A single arginine stands out among the leucines, valines and alanines of a largely helical site on a TAL effector repeat-containing protein from Xanthomonas. The binder facing it is a 93-residue minibinder. All structures and binding effects here come from computer modelling, and none has been measured.

Target sequence: MVAIACNNGGKQALETVQRLLPVLCQAHGLTPAQVVAIASHDGGKQALETVQRLLPVLCQAHGLTPDQVVAIASHDGGKQALETVQRLLPVLCQAHGLTPA

Starting binder: SRKEFLRVLEEIKKDIKNVPLSKKDKRELRRAFRRLMREAKNKGTSKSVIIIALGRVAMATLSIFLKPKNKPNAKKLDRILQKLERLLQILNN

This is the structural model for those sequences.
Amino acid sequence: MVAIACNNGGKQALETVQRLLPVLCQAHGLTPAQVVAIASHDGGKQALETVQRLLPVLCQAHGLTPDQVVAIASHDGGKQALETVQRLLPVLCQAHGLTPA
Amino acid sequence: SRKEFLRVLEEIKKDIKNVPLSKKDKRELRRAFRRLMREAKNKGTSKSVIIIALGRVAMATLSIFLKPKNKPNAKKLDRILQKLERLLQILNN
């Protein structure tokens, strides 16, 4: 909670955590610690909302784990990184017959 | 256009040179990238072969991005991912 409040937009990120925590944890299987980690960066509200929207597609279509999606989301600009990865899905899926090293 | 595709490839080459990765990570990313560059310069290469090579660079970049030690490099690696997406957009026009 403290890390969320100390970042730019911390009030909005905290309010977004309160709103999305049940859905992200119950429907999508994230832990509260993962939700806080996503929220603890500049633009945390947008990153949380983007994780809610994109987690099923990224996990199902490309075989990313929820932990990997959280890792992508957990930095400044996490929304943009998630959307860039989502837009790359066609080529990642075609190349996916290769096991990541 | 082919000219714009090759220009973006040169931009990615510079980005890869400038990101401070471990020797192993940089070697793996460069290997994948050199294959993409080679296929793109060969006028006989099919779009599907170029897409596979592009996907391999994207996967190598993402795998490096996901390593905890590369968290300080997140912005530079995200920039590479964005340019790879731009290459895909050019291919799909």

At the start, binder helix 3 lies against target I72, H75, V91 and L92, among others. Helix 4 meets target H75, A81, L88, V91 and the arginine, R87. Every mutation is in the binder, and each mutant is built from and compared with the current lead, initially the starting design.

E85->A replaces a helix 4 glutamate that packs against target R87 and L88 and forms a salt bridge with R87. As a result, predicted affinity increases, and this mutant becomes the current lead. Alanine keeps the packing without the salt bridge. Binder Q82 gains contacts with target Q80 and T84, and binder A58 reaches target L88, while binder R56 leaves target L98. A small side chain may let the helices settle closer, outweighing the lost charge pair.

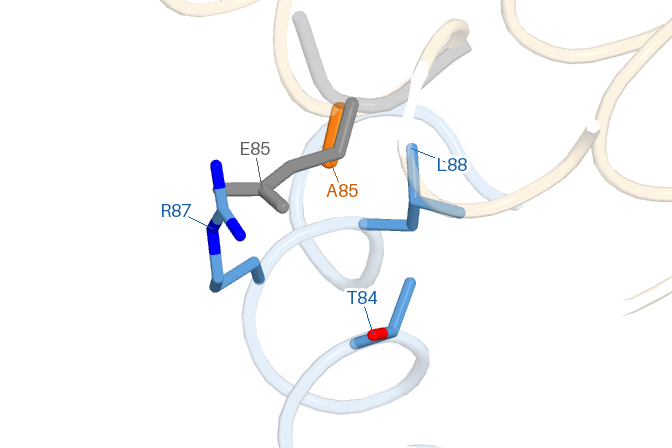
E85->A beside target T84, R87 and L88, with the old side chain in gray, the new one in orange and target residues in blue. Throughout, dashed lines are the polar contacts of just the one model drawn; a bond that most other predictions lack is treated as absent in the text.

D78->N/Q82->N alters two helix 4 residues: D78 rests on target A81, and Q82 hydrogen-bonds to target Q80 and packs on Q80 and T84. With these mutations, the binder is expected to bind about equally well, so the lead stays. N78 still meets A81, N82 hydrogen-bonds to target T84 and R87, and binder K71 picks up target H75. The shorter amide seems to trade one polar arrangement for a comparable one.

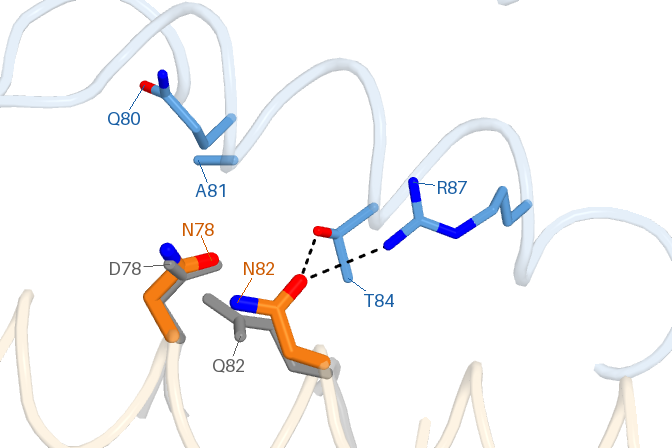
D78->N/Q82->N with target Q80, A81, T84 and R87.

G55->Y/A85->V enlarges a helix 3 glycine that grazes target V91, along with the alanine against target R87 and L88. For this mutant, the modelled interface binds far worse, and no reliable pose emerges. The tyrosine ring may not fit where the helices approach, and β-branched valine may sit poorly in helix 4. Either could be responsible.

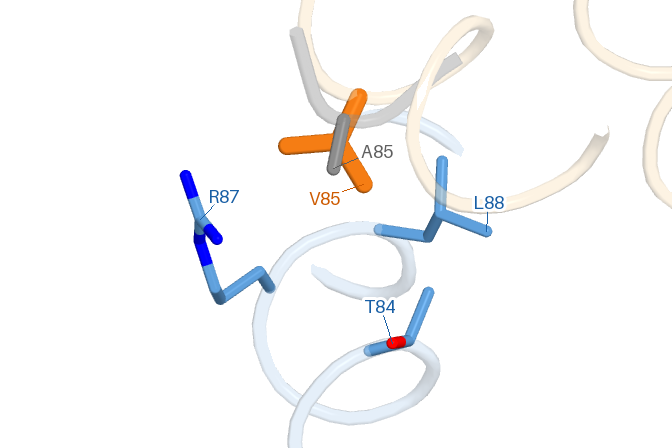
A85->V near target T84, R87 and L88.

Q82->K acts alone on the glutamine that contacts target Q80 and T84. Computed affinity decreases as a result. The lysine only brushes T84, and the hydrogen bond to Q80 is gone. Glutamine and asparagine both find polar partners here, whereas lysine finds none and may be repelled by target R87.

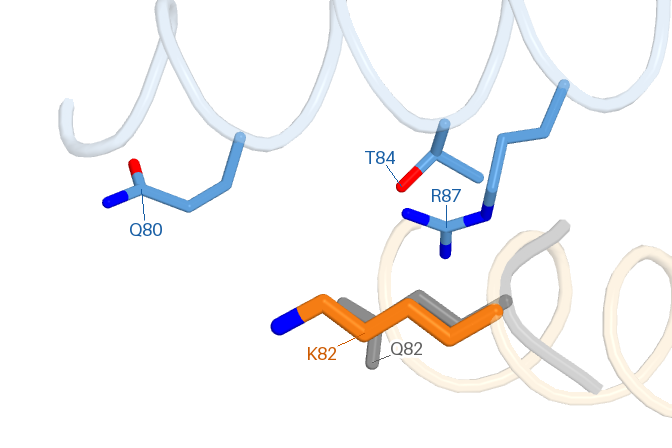
Q82->K with target Q80, T84 and R87.

A74->P/R86->I changes a helix 4 alanine that packs on target H75 and an arginine that skims target R87. If this pair is introduced, the binder is predicted to bind worse. P74 keeps H75, I86 has no lasting contact, and binder F65 gains target A81. However, binder A58 loses target L88 and binder A85 loses R87. Proline and isoleucine both restrict the backbone, so either might shift helix 4.

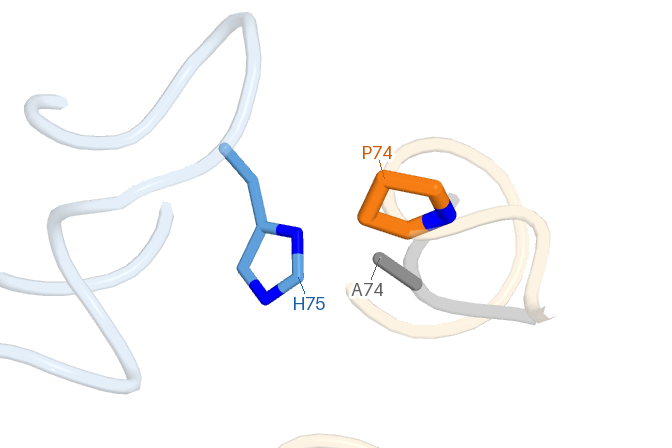
A74->P against target H75.

K67->P falls in the loop between binder helices 3 and 4, where the lysine has no persistent contact with the target. For this mutant, predicted binding is far worse, with no dependable pose. Lost contacts cannot explain that. A second proline directly before binder P68 probably constrains the turn that positions the two contact helices.

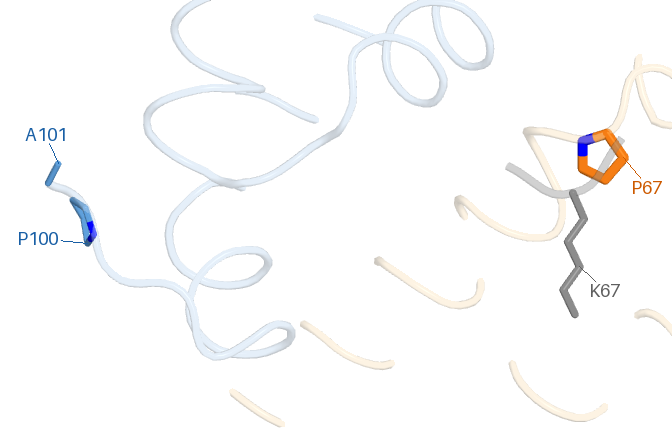
K67->P, shown with target P100 and A101.

L54->F/D78->N combines a change at a helix 3 leucine that lightly touches target V91 with another at the aspartate on target A81. These mutations lower predicted affinity. F54 packs on target L88 and V91, and N78 stays on A81. Binder L88 also reaches target L88, but binder A58 and L81 both lose it. Since N78 was tolerated in an earlier pair, the ring is the likelier cause, perhaps by displacing its neighbours.

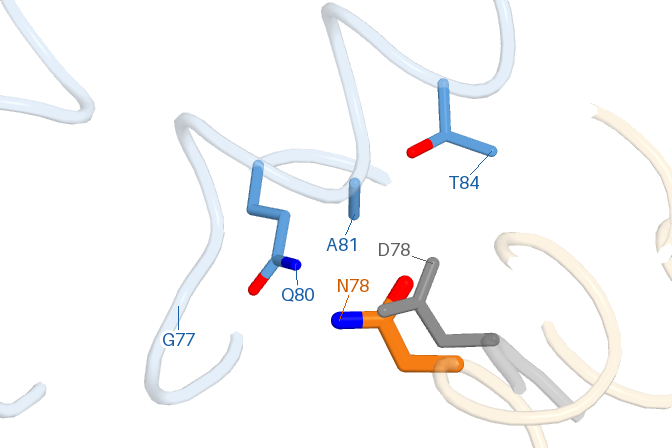
D78->N among target G77, Q80, A81 and T84.

I52->R/M59->R puts two arginines on helix 3, replacing an isoleucine with no steady target contact and a methionine that, in the current lead, packs on target L98. With both in place, the binder is expected to bind better, and the mutant takes over as the current lead. R52 makes no steady contact either. R59 packs on target L92 and H96 and hydrogen-bonds to H96 and the L92 backbone. Its long aliphatic stem and polar tip plausibly suit this edge of the hydrophobic patch, although R52 may contribute indirectly.

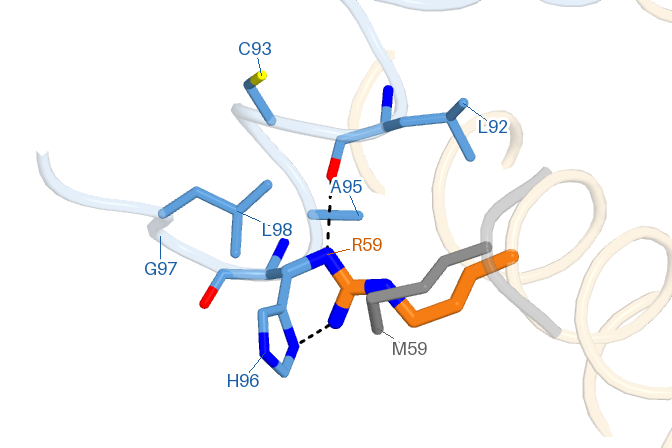
M59->R with target L92, A95, H96 and L98.

L81->F/L88->F swaps two helix 4 leucines, which pack on target L88 and V91 respectively. The modelled interface binds far worse, and the binder finds no convincing placement. Hydrophobic character is preserved, so shape is the likely problem: one or both rigid rings may be too bulky to fit between the helices.

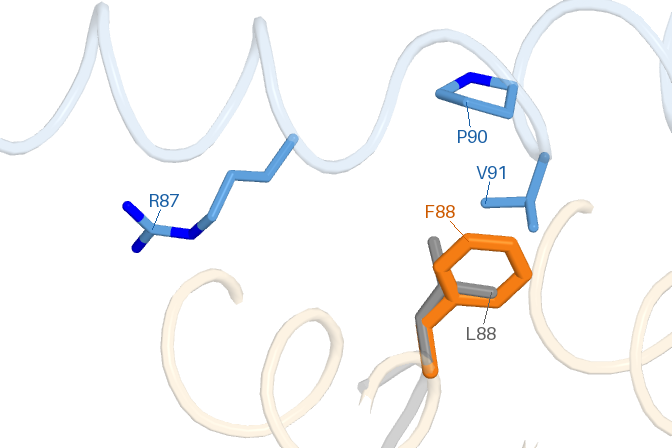
Binder L88->F near target R87, P90 and V91, with the mutant laid onto the earlier design's pose.

L66->A/K71->N shortens a helix 3 leucine on target I72 and a helix 4 lysine in faint contact with target H41 and S74. Predicted affinity decreases in consequence. A66 meets target A71 instead, and N71 hydrogen-bonds to target H75 and the D76 backbone. Binder I51 and L54 gain target V91, and the backbone of binder F65 bonds to H75, but binder R59 loses its packing on target H96 and binder D78 leaves target A81. The binder appears to shift, with new hydrogen bonds failing to repay the lost packing.

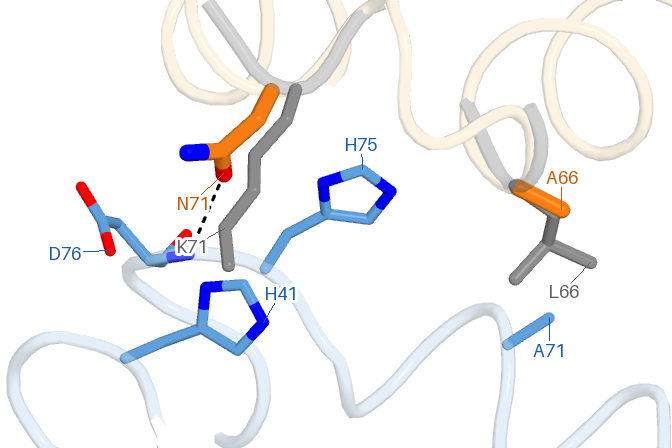
L66->A/K71->N with target H41, A71, H75 and D76, the old binder laid onto the new pose.

R59->I replaces only the arginine that packs and hydrogen-bonds at target L92 and H96. If this mutation is made, the binder is predicted to bind worse. Isoleucine touches just target A95, lacking both the reach and the hydrogen-bond donors of arginine. This supports a role for R59 in the earlier gain over methionine, which is also nonpolar.

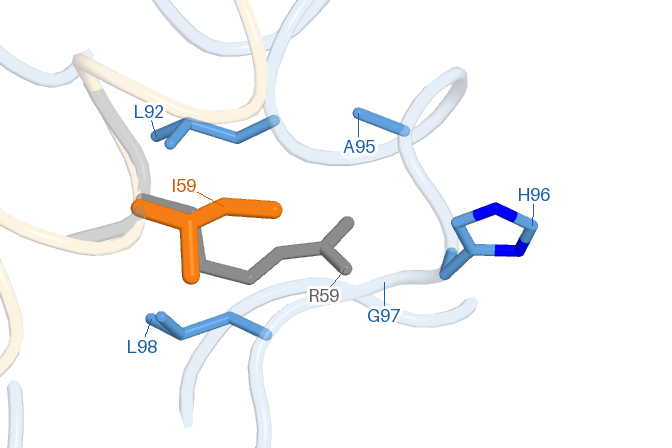
R59->I with target L92, A95, H96 and L98.

I51->T/G55->N introduces polar groups at two helix 3 positions that lightly contact target V91, with I51 also grazing target Q94. For this mutant, computed binding is far worse, and the pose is too uncertain to read. Polar atoms beside a valine may shed water without finding partners, and asparagine also adds bulk where glycine leaves room.

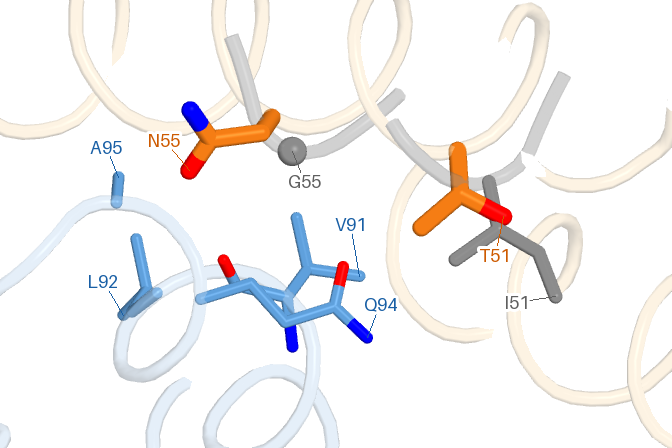
I51->T/G55->N near target V91, L92, Q94 and A95.

D78->T/K83->H changes the aspartate on target A81 and a helix 4 lysine without a stable target contact. As a result, predicted affinity increases, making this the current lead. T78 still packs on A81, H83 makes no steady contact, and binder R59 loses its packing on target H96, so the contacts do not explain the gain. Threonine's methyl group may suit the alanine. Removing the charge seems insufficient, as neither N78 mutant improved, and the effect of H83 cannot be separated.

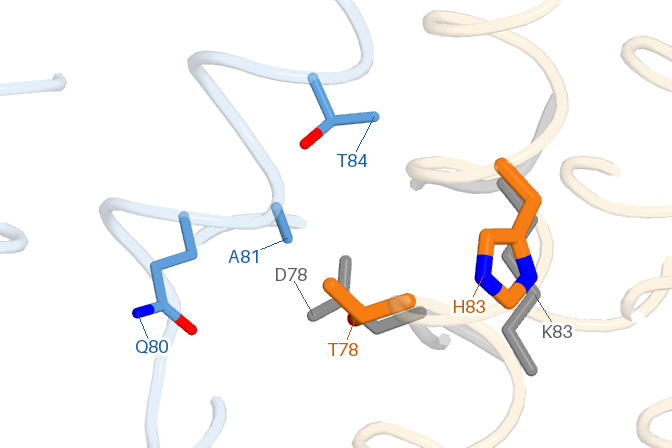
D78->T/K83->H with target Q80, A81 and T84.

A58->M lengthens a helix 3 alanine that sits just within reach of target L88, V91 and L92. With methionine here, the binder is expected to bind far worse. M58 packs on target L88, L89 and L92, while binder R52 gains target H96 and binder L66 gains target I72. Binder L62, however, loses L92. Despite the added contacts, the larger side chain probably wedges helix 3 out of its preferred position.

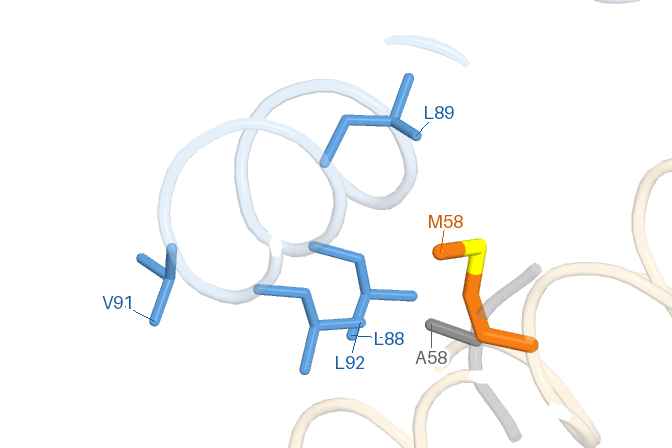
A58->M against target L88, L89, V91 and L92.

G55->L/L66->I alters the glycine beside target V91 and a leucine now only skimming target Q68, A71 and I72. The modelled interface of this mutant binds far worse. Both new side chains pack against those same residues, but binder L62 loses target L92 and binder A85 loses target R87. Aromatic, polar and aliphatic replacements of G55 have all accompanied large predicted losses, which suggests a lack of space, though none was made alone.

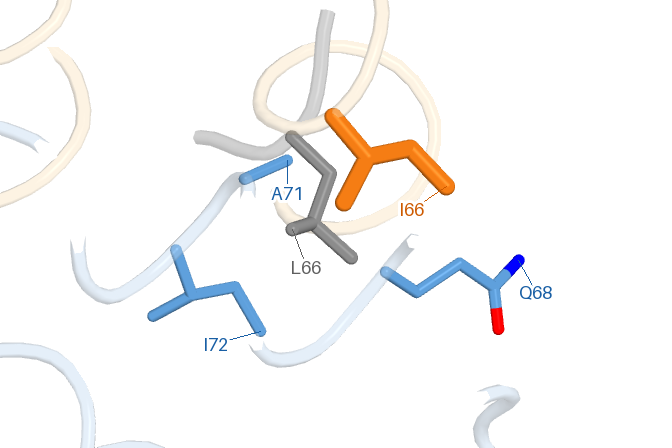
L66->I with target Q68, A71 and I72.

F65->Y/L81->G adds a hydroxyl to the helix 3 ring on target I72 and H75 and removes the helix 4 side chain on target L88. Predicted affinity roughly holds, and the lead is unchanged. Y65 keeps its packing, reaches target A81 and hydrogen-bonds to the I72 backbone, while G81 hardly touches target T84 and L88. Binder K75 gains target D76, and binder T78 gains target Q80. The tyrosine's gains may offset the missing leucine, or both mutations may matter little.

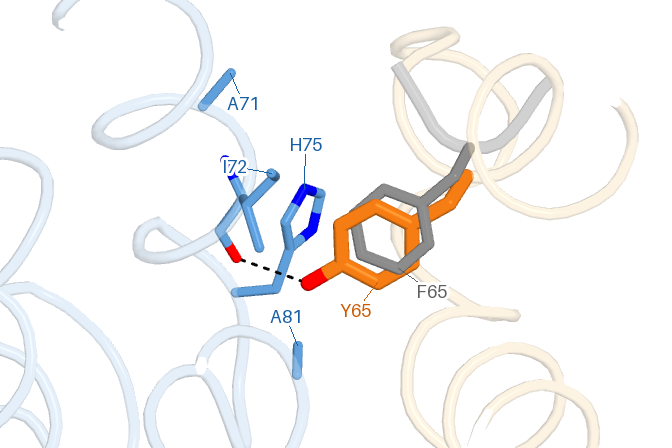
F65->Y with target A71, I72, H75 and A81.

The best design overall is the D78->T/K83->H mutant, which carries I52->R/M59->R/D78->T/K83->H/E85->A relative to the start. It is predicted to bind far better than the starting design, and its interface is modelled with confidence.

Final binder: SRKEFLRVLEEIKKDIKNVPLSKKDKRELRRAFRRLMREAKNKGTSKSVIIRALGRVARATLSIFLKPKNKPNAKKLTRILQHLARLLQILNN

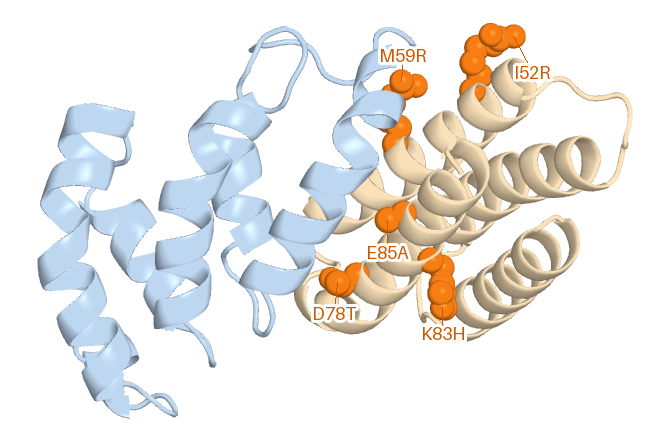
The whole final complex, with the target in pale blue, the binder in pale orange and side chains that differ from the start as orange spheres.

On this target, the predictions favor two closely seated helices covering the surface from target I72 and H75 to L88, V91 and L92. Binder L62 spans target I72 and L92, and an aromatic ring at binder 65 covers target I72 and H75, with binder K71 and A74 also meeting H75. Binder leucines 81, 84 and 88 gather on target L88, the last also reaching V91, although L81 can be lost when paired with Y65. Small residues are preferred between the helices: alanine at binder 58, probably glycine at 55, and alanine at 85 even at the cost of a salt bridge to target R87.

Around the edges, the predictions favor arginine at binder 59 beside target L92, a neutral amide at 82 beside target T84, and threonine at 78 on target A81, the last supported only in combination with H83. They argue against lysine at binder 82, isoleucine at 59, proline at 67 and extra bulk at 58, and less certainly against new aromatic rings facing target L88 and V91. Added contacts are no guarantee of better predicted binding, particularly when existing packing is lost to make room for them.